The target was cyclic pyranopterin monophosphate synthase, an enzyme of molybdenum cofactor biosynthesis. The site centred on a helix whose exposed hydrophobic face is bordered by charged side chains, with loops and a strand alongside.

Target sequence: MAKKEPILTHFDHQGNARMVDVSAKGETVRRACARGVISMSARAYEMVRAGSIKKGDVLGVARIAGIMAAKKVDQLIPLCHPLAITGIDILFTLLDDKQAIEIEATVGITGKTGVEMEALTAVSVSALTIYDMCKAVDKEMVISDIYLLKKSGGKSGDFLRGQRKTTPDQFGNSPPER

Starting design, a 65-residue minibinder: SKMQDLLDIYVEAPETKNEKKIIAEMIVEESGNPIGEEILEELKEIVDAEKDEEVIAILRQVIAQ

Here is the predicted structure of the unmutated complex.
């Protein structure tokens, strides 16, 4: 009967902040996928959509910014380990019916710790970049729904959001919600 | 440095000509700060390997300084 309550891992017994010790862990191939949304006015949305076709490419800038941020997480989140990520892919889905842009980041590494924070940070900074580039047109944009979709490859097992009674070793192939 | 990060991203990340141009313009903007000799050498190697004439022209603004 394993009764294992999760505990906060970034504090020692005296309450001081600390990095998690991973020195005993073996290296594995690890991946993480995160999602987020930025919603906006019809006008800001149209400017982003039109720019994806021509020289005002907001999404191209946001993609590059997200990739840069994922490589600098240890400089942004004080207790995260510096990681040499091996791959990152950022996808934007334009949701015409919602005046919103869905952002999905997938990050990979071969290493001793996962890349959940890299994926979450990539999504977050991509959204902030869209916000920054559109804020003259829309001051009421909302960044929302930033969360981890899935992770794999760690010894603690896989994670897949929304999975309750299915095998945890599967990654869902759910299409973006419409 | 920010310039070193931009050069690393230029080599690794762009999937389109437009993304290359975006990073190239960021490199030009960052070149308003002092550039070390090792970074300048890496930039020259990047320009020598680049094939797109428009991107080359953008990046050469930095080297011509």
């Amino acid at each position: 009967m394993a009764k294992k309550e999760p505990i906060l891992t970034h504090f020692d017994h005296q309450g001081n902040a600390r990095m998690v010790d991973v020195s005993a862990k073996g290296e594995t191939v690890r991946r993480a996928c995160a999602r987020g949304v930025i919603s906006m006015s019809a006008r800001a949305y149209e400017m982003v959509r039109a720019g994806s076709i021509k020289k005002g490419d907001v999404l191209g800038v946001a993609r590059i910014a997200g990739i840069m941020a994922a490589k600098k997480v240890d400089q942004l989140i004080p207790l995260c380990h510096p990681l040499a990520i091996t791959g990152i892919d950022i996808l934007f889905t334009l949701l015409d019916d919602k005046q919103a842009i869905e952002i999905e980041a997938t990050v990979g590494i071969t290493g001793k710790t996962g890349v959940e924070m890299e994926a979450l940070t990539a999504v977050s900074v991509s959204a902030l970049t869209i916000y920054d580039m559109c804020k003259a047109v829309d001051k009421e944009m909302v960044i929302s729904d930033i969360y981890l979709l899935k992770k794999s490859g760690g010894k603690s097992g896989d994670f897949l959001r929304g999975q309750r009674k299915t095998t945890p070793d599967q990654f869902g192939n759910s299409p973006p919600e419409r | 440095s920010k310039m070193q990060d931009l050069l690393d991203i230029y080599v690794e990340a762009p999937e389109t000509k437009n993304e290359k141009k975006i990073i190239a313009e960021m490199i030009v903007e960052e070149s308003g700060n002092p550039i070390g000799e090792e970074i300048l050498e890496e930039l020259k190697e990047i320009v020598d390997a680049e094939k797109d004439e428009e991107v080359i022209a953008i990046l050469r603004q930095v080297i011509a300084q």

Every structure and outcome here came from computation, and none was measured at the bench.

At the start, the binder's first helix laid Leu6 and Ile9 against target Met68, while its Asp5 and Glu12 formed salt bridges with target Lys72 and Lys71. The following loop brought Ala13 and Glu15 to target Arg63. The second helix contributed Asn18, Glu19, Ile22, Ile23 and Met26, covering the target from Asp57 to Met68.

Step 1 tried Ile22Gln, and its predicted effect on binding, judged against the starting design, was a reduction. Binder Ile22 had rested on target Gly60 and Val61, whereas the variant could not be placed reliably. Glycine leaves room for a neighbouring side chain to lie close to a helix, and a polar amide probably suited that spot less well than a hydrocarbon.

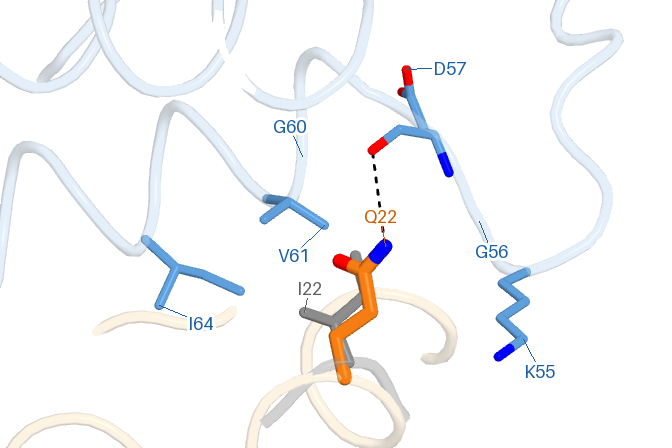
Ile22Gln near target Gly60, Val61 and Ile64, with the old side chain in gray, the new one in orange and target residues in blue. In every panel, a dashed line is a polar contact in that particular model; a bond that most other predictions lack is treated as absent in the text.

In step 2, Asp5Lys + Glu12Arg left a much weaker predicted binder. Both first-helix acids had paired with target lysines, and after the charge reversals no dependable arrangement emerged. Repulsion from target Lys72 and Lys71 was a plausible cause, though the two mutations could not be separated.

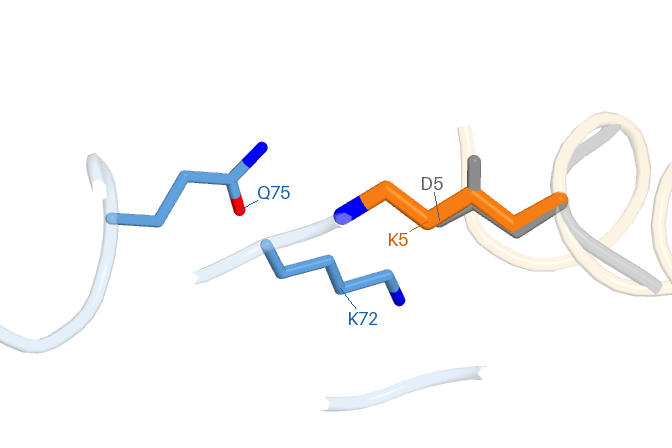
Asp5Lys near target Lys72 and Gln75, with the variant overlaid on the earlier pose.

For Asp5Phe + Glu19Arg + Ile22Val in step 3, the computed interface was far worse than that of the best design so far. The binder's position became uncertain. The mutations removed the acids that had paired with target Lys72 and Arg63, put a positive charge where it might repel Arg63, and shortened the side chain over target Gly60 and Val61. Any of these could have contributed.

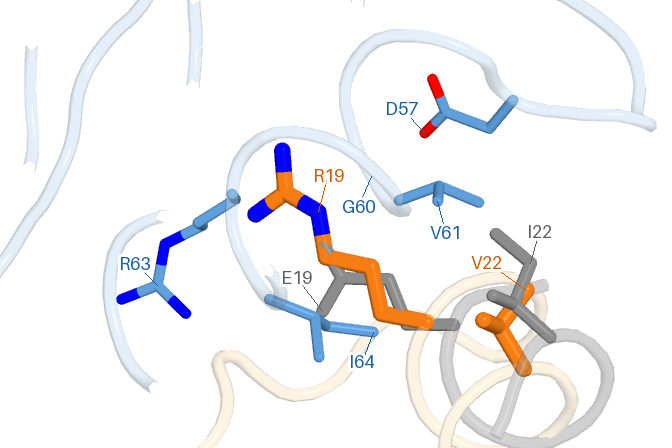
Glu19Arg and Ile22Val with target Gly60, Val61, Arg63 and Ile64.

Step 4, Ile46Leu + Ala57Glu in the binder's third and fourth helices, left predicted binding about as it was. Neither position made a lasting contact with the target before or after, which fitted the neutral result. The pair was not kept.

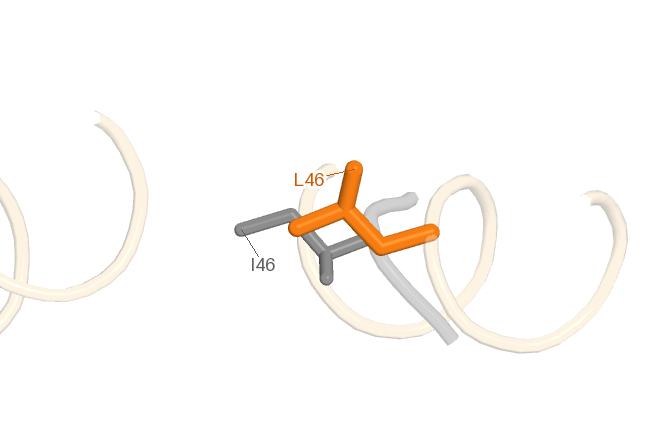
Ile46Leu, with no target residue near enough to be drawn.

The binder with Ile9Trp + Glu12Gln, in step 5, was predicted to underperform the best design so far by a wide margin. Binder Ile9 had sat against target Met68 and Lys71, and Glu12 had paired with that same lysine. The variant had no trustworthy placement. Tryptophan may have been too bulky, and neutral glutamine could not supply a salt bridge.

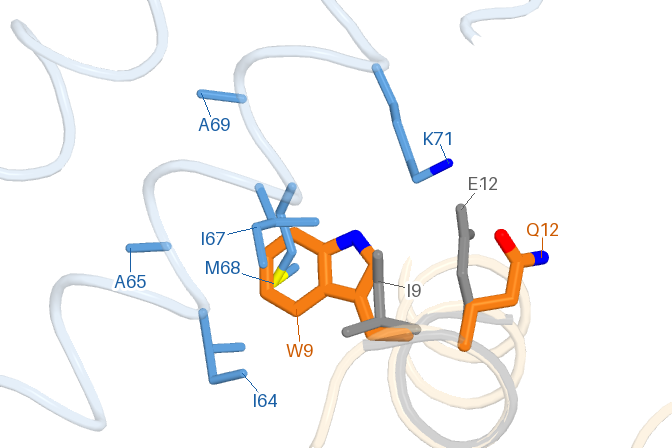
Ile9Trp and Glu12Gln overlaid on the earlier pose, near target Ile67, Met68 and Lys71.

When Asp5Gly + Glu15Asp was introduced in step 6, modelled binding weakened and the docking became unclear. Glycine gave up the salt bridge to target Lys72 and may also have loosened the first helix. Binder Glu15 had leaned on and paired with target Arg63 while lying near the like-charged target Asp89. Aspartate kept that charge with less reach.

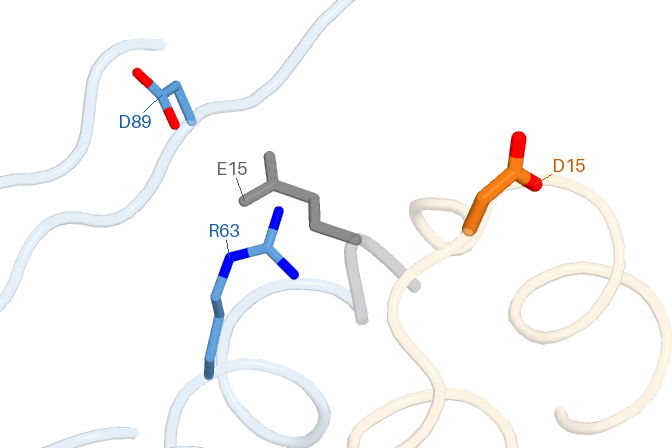
Glu15Asp overlaid on the earlier pose, beside target Arg63 and Asp89.

Step 7 tried Lys2Arg + Glu15Arg, and the predicted effect on binding was an improvement. Binder Arg15 still lay against target Arg63, now as a like charge, but formed a salt bridge with target Asp89. Arg2 came near target Lys72, where Lys2 had made no regular contact. The Asp89 pairing looked the likelier benefit, although neither mutation was tried alone. Both were carried forward.

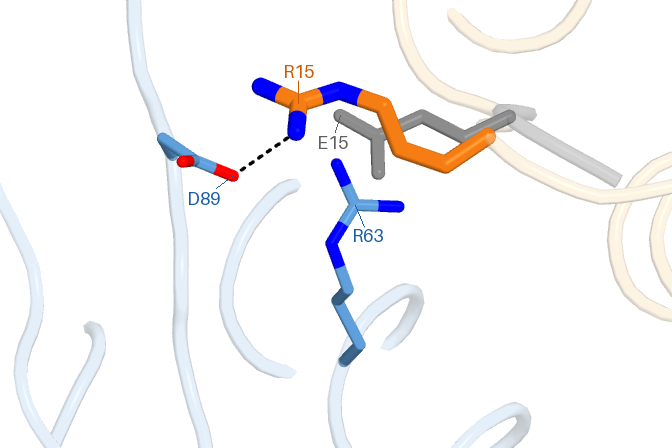
Glu15Arg with target Arg63 and Asp89.

In step 8, Ile9Trp + Glu12Tyr + Ala13Glu made for a far weaker binder in the prediction, with no well-defined complex. Binder Ala13 had touched target Ile67 and made a backbone hydrogen bond to target Arg63, so glutamate probably brought a charge to a greasy surface. Crowding at target Met68 and loss of the acid facing target Lys71 were also possible, as in step 5.

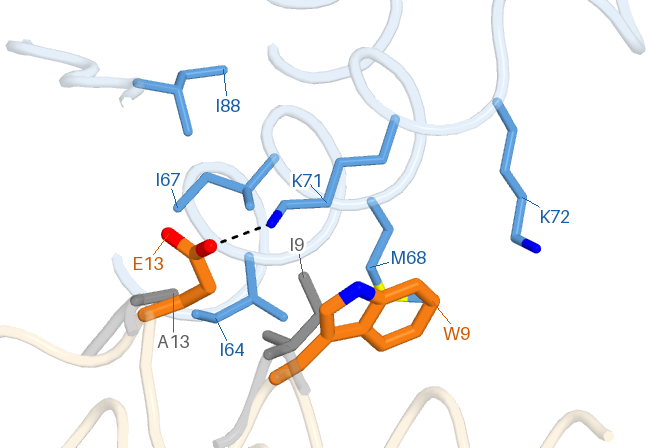
Ile9Trp and Ala13Glu among target Ile67, Met68, Lys71 and Ile88.

For Ala13Phe + Asn18Arg in step 9, the modelled interface was worse than that of the best design so far. Phe13 reached target Ile67, Lys71 and Ile88 but lost alanine's backbone hydrogen bond to target Arg63. Where Asn18 had only grazed target Asp57, Arg18 formed a salt bridge with it and a hydrogen bond to the backbone of target Gly51. These mostly favorable contacts did not explain the decline, and the pair was set aside.

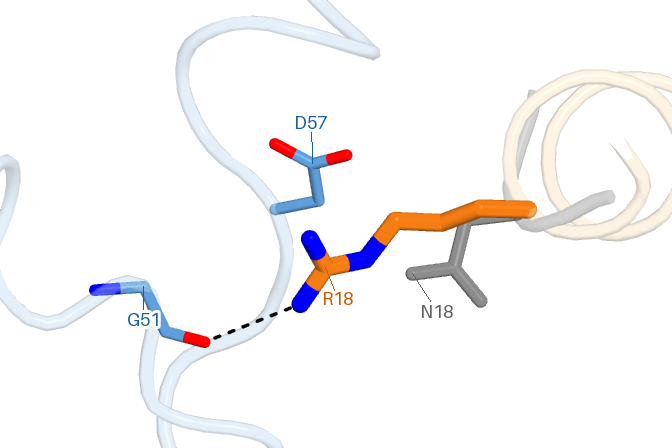
Asn18Arg with target Gly51 and Asp57.

Step 10, Leu6Ala + Glu12Met + Arg15Gln in the first helix and loop, weakened predicted binding. Ala6 lost leucine's light touch on target Met68. Met12 brushed target Ile67, Ile85 and Ile88 in place of the salt bridge to Lys71. Gln15 stayed against target Arg63 but offered target Asp89 only a hydrogen bond. The new contacts seemed a poor exchange for the charge pairs.

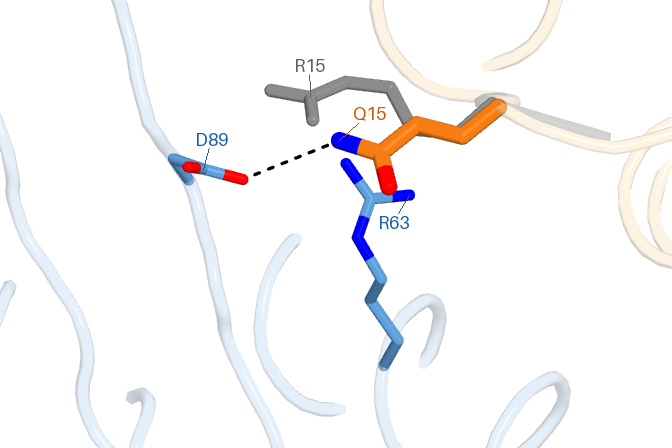
Arg15Gln with target Arg63 and Asp89.

The binder with Glu19Trp + Lys21Ile + Ile22Met, in step 11, was expected to bind far less well than the best design so far, and its placement was unresolved. Glu19 had lain across target Gly60, Arg63 and Ile64 and paired with the arginine, next to Ile22 on target Gly60 and Val61. Disturbing that fit may have outweighed any relief from removing binder Lys21's charge near target Lys55.

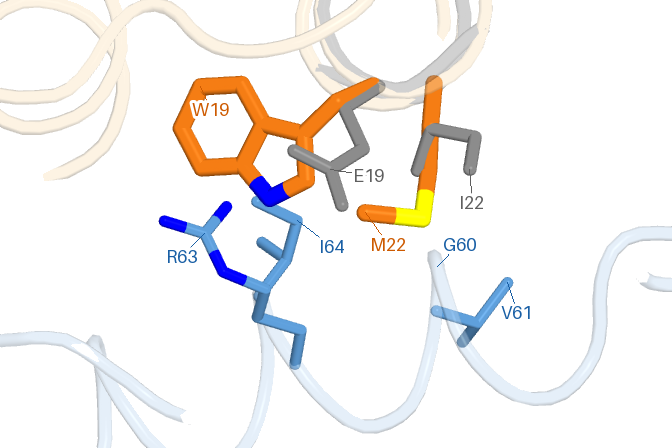
Glu19Trp and Ile22Met overlaid on the earlier pose, near target Gly60, Val61, Arg63 and Ile64.

When Asn18Arg was introduced alone in step 12, predicted binding weakened. The arginine rested against target Asp57, which asparagine had just skimmed, but made neither the salt bridge nor the backbone hydrogen bond seen in step 9. A long charged side chain without firm polar partners may have cost more than it returned.

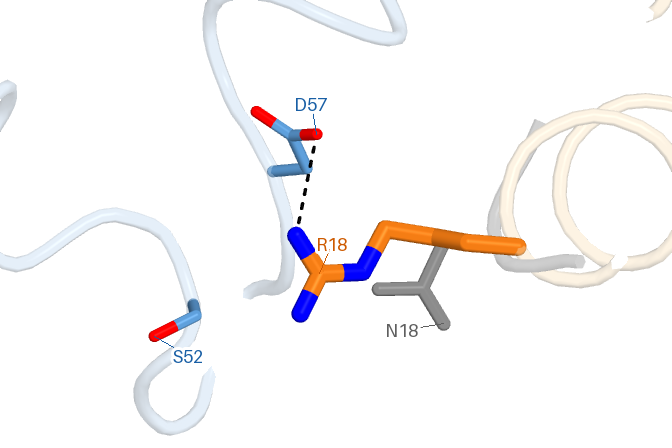
Asn18Arg with target Ser52 and Asp57.

Step 13 tried Arg2Phe + Asp5Phe + Glu12Ala, and the computed effect on binding was a large reduction, with no credible docking. Binder Arg2 had merely been near target Lys72 and Asp5 had touched it lightly, while Glu12 had held its salt bridge to target Lys71. Nonpolar side chains probably matched this lysine-rich edge poorly.

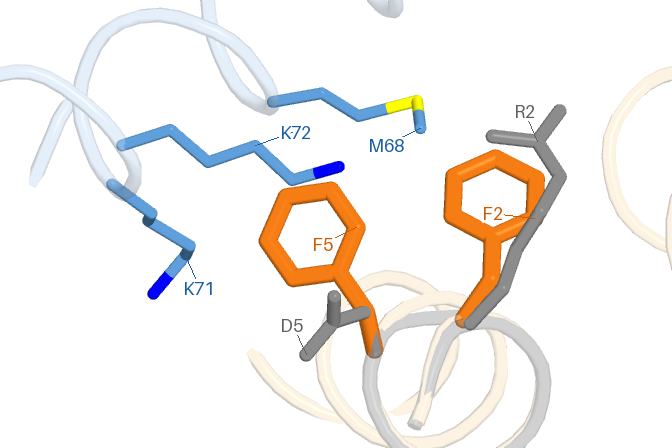
Arg2Phe and Asp5Phe overlaid on the earlier pose, near target Met68, Lys71 and Lys72.

In step 14, Ala13Phe + Arg15Phe + Asn18Arg gave a stronger predicted binder, and all three were kept. Phe13 gave up the backbone hydrogen bond to target Arg63 and spread over target Ile67, Lys71, Ile85, Gly87 and Ile88. Phe15 lay on target Ile67, ending both the salt bridge to Asp89 and the like-charge approach to Arg63. Arg18 paired with target Asp57, leaned on Lys54, and hydrogen-bonded to the target backbone at Gly51, Ser52 and Lys54.

Only Arg15Phe distinguished this variant from that of step 9, so it made the difference in this background. The two rings may have seated the loop in a way that let Arg18 engage fully.

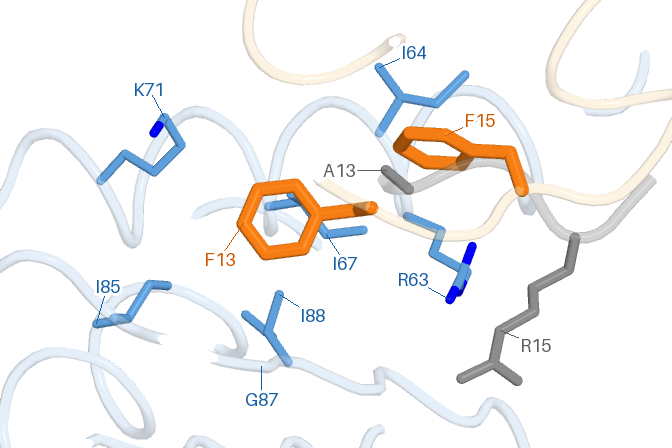
Ala13Phe and Arg15Phe with target Arg63, Ile67, Lys71, Ile85, Gly87 and Ile88.

For Ile9Met + Ile22Gln in step 15, the predicted interface was far worse than that of the best design so far, and no reliable contacts could be read. Binder Ile9 had covered target Met68 and Lys71, and Ile22 had covered target Gly60, Val61 and Ile64. Glutamine had already been unfavorable alone in step 1, and flexible methionine may have added to the loss.

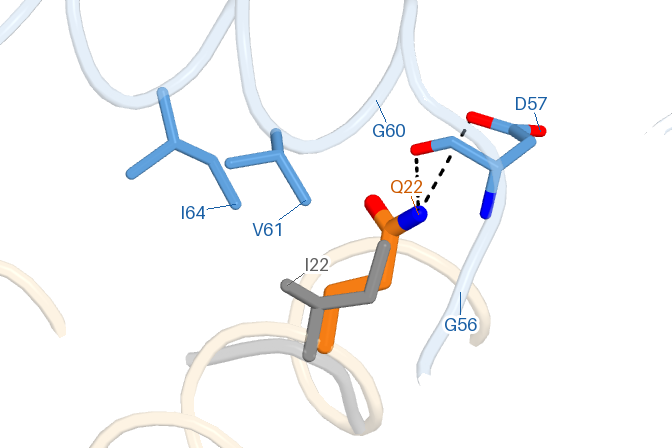
Ile22Gln with target Asp57, Gly60, Val61 and Ile64.

Step 16, Ile46Leu in the third helix, strengthened predicted binding and was carried forward. Neither side chain had a persistent contact with the target. Elsewhere, binder Ile9 gained target Ile67 and Phe15 gained target Ile64, while Phe13 lost target Lys71. A shift in the binder's internal packing was possible, but the contacts gave no direct explanation. The same mutation had been neutral in step 4, alongside Ala57Glu and in an earlier design.

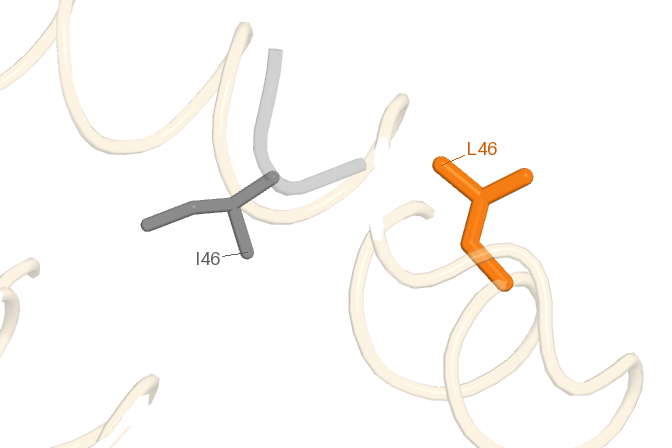
Ile46Leu with the earlier binder overlaid on the variant's pose and no target residue close enough to draw.

The binder with Leu6Phe + Glu12Tyr, in step 17, fell far short of the best design so far in predicted binding. Phe6 met target Met68 as leucine had. Tyr12 exchanged the salt bridge to target Lys71 for a hydrogen bond to the backbone of target Ile85, and binder Phe13 lost its hold on target Ile85 and Gly87. Tyrosine may have competed with its neighbour for space, though a cost from Phe6 could not be excluded.

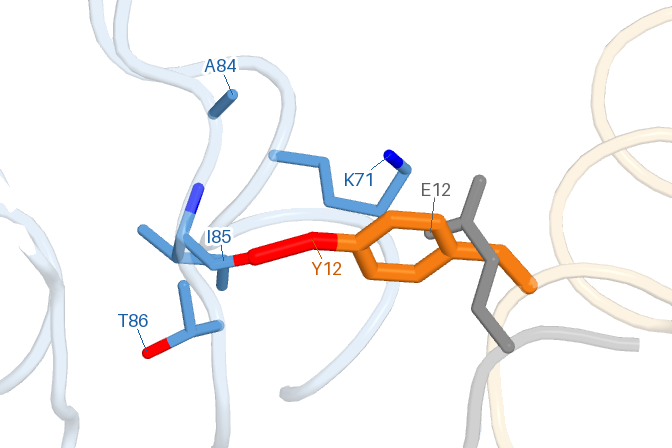
Glu12Tyr with target Lys71, Ala84, Ile85 and Thr86.

When Leu6Asp was introduced in step 18, modelled binding weakened sharply and the binder no longer took a clear position. Leucine had lain against target Met68. A carboxylate there would probably have shed water without finding a charged partner, besides giving up the hydrophobic contact.

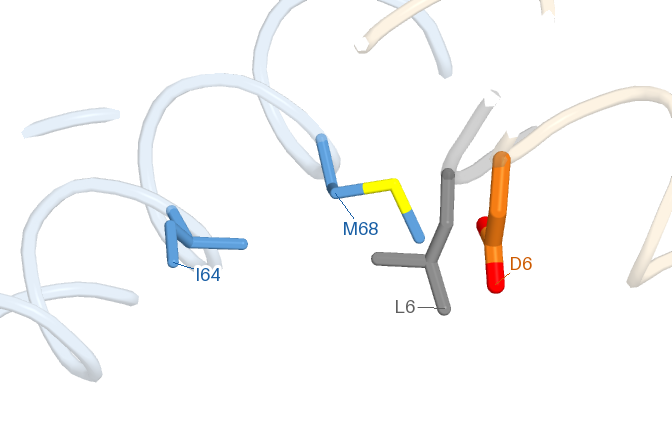
Leu6Asp overlaid on the earlier pose, near target Ile64 and Met68.

The best design overall was that of step 16, which differed from the start by Lys2Arg + Ala13Phe + Glu15Phe + Asn18Arg + Ile46Leu. It was predicted to bind far better than the starting design, and its interface was modelled with confidence.

Final sequence: SRMQDLLDIYVEFPFTKREKKIIAEMIVEESGNPIGEEILEELKELVDAEKDEEVIAILRQVIAQ

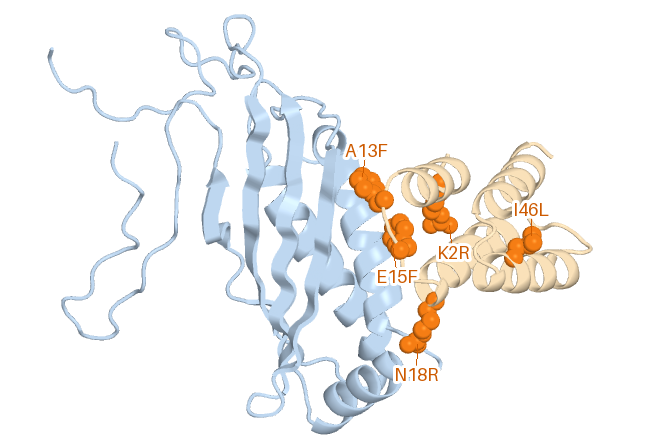
The whole final complex, with the target in pale blue, the binder in pale orange and the side chains that differ from the start as orange spheres.

The predictions favored a binder that covered the target helix with medium-sized hydrophobic side chains: Leu6 and Ile9 around target Met68, and Ile22, Ile23 and Met26 over the patch formed by target Gly60, Val61 and Ile64. The clearest things to avoid were aspartate at binder position 6 and glutamine at 22, each unfavorable alone. Tryptophan or methionine at 9 also fared badly, though always with other mutations.

Around that core they favored acids facing the target's basic residues, with binder Asp5, Glu12 and Glu19 meeting target Lys72, Lys71 and Arg63 respectively. Every variant that removed one of these acids did worse, although none changed an acid alone.

In and beside the loop, they favored phenylalanines at binder positions 13 and 15, covering target Ile64, Ile67, Ile85 and Ile88, together with an arginine at 18 that reached target Asp57 and the nearby backbone. These were best treated as a set, since Arg18 was unfavorable alone or with Phe13 only. Away from the interface, leucine at binder position 46 was favored in the design that already carried that set.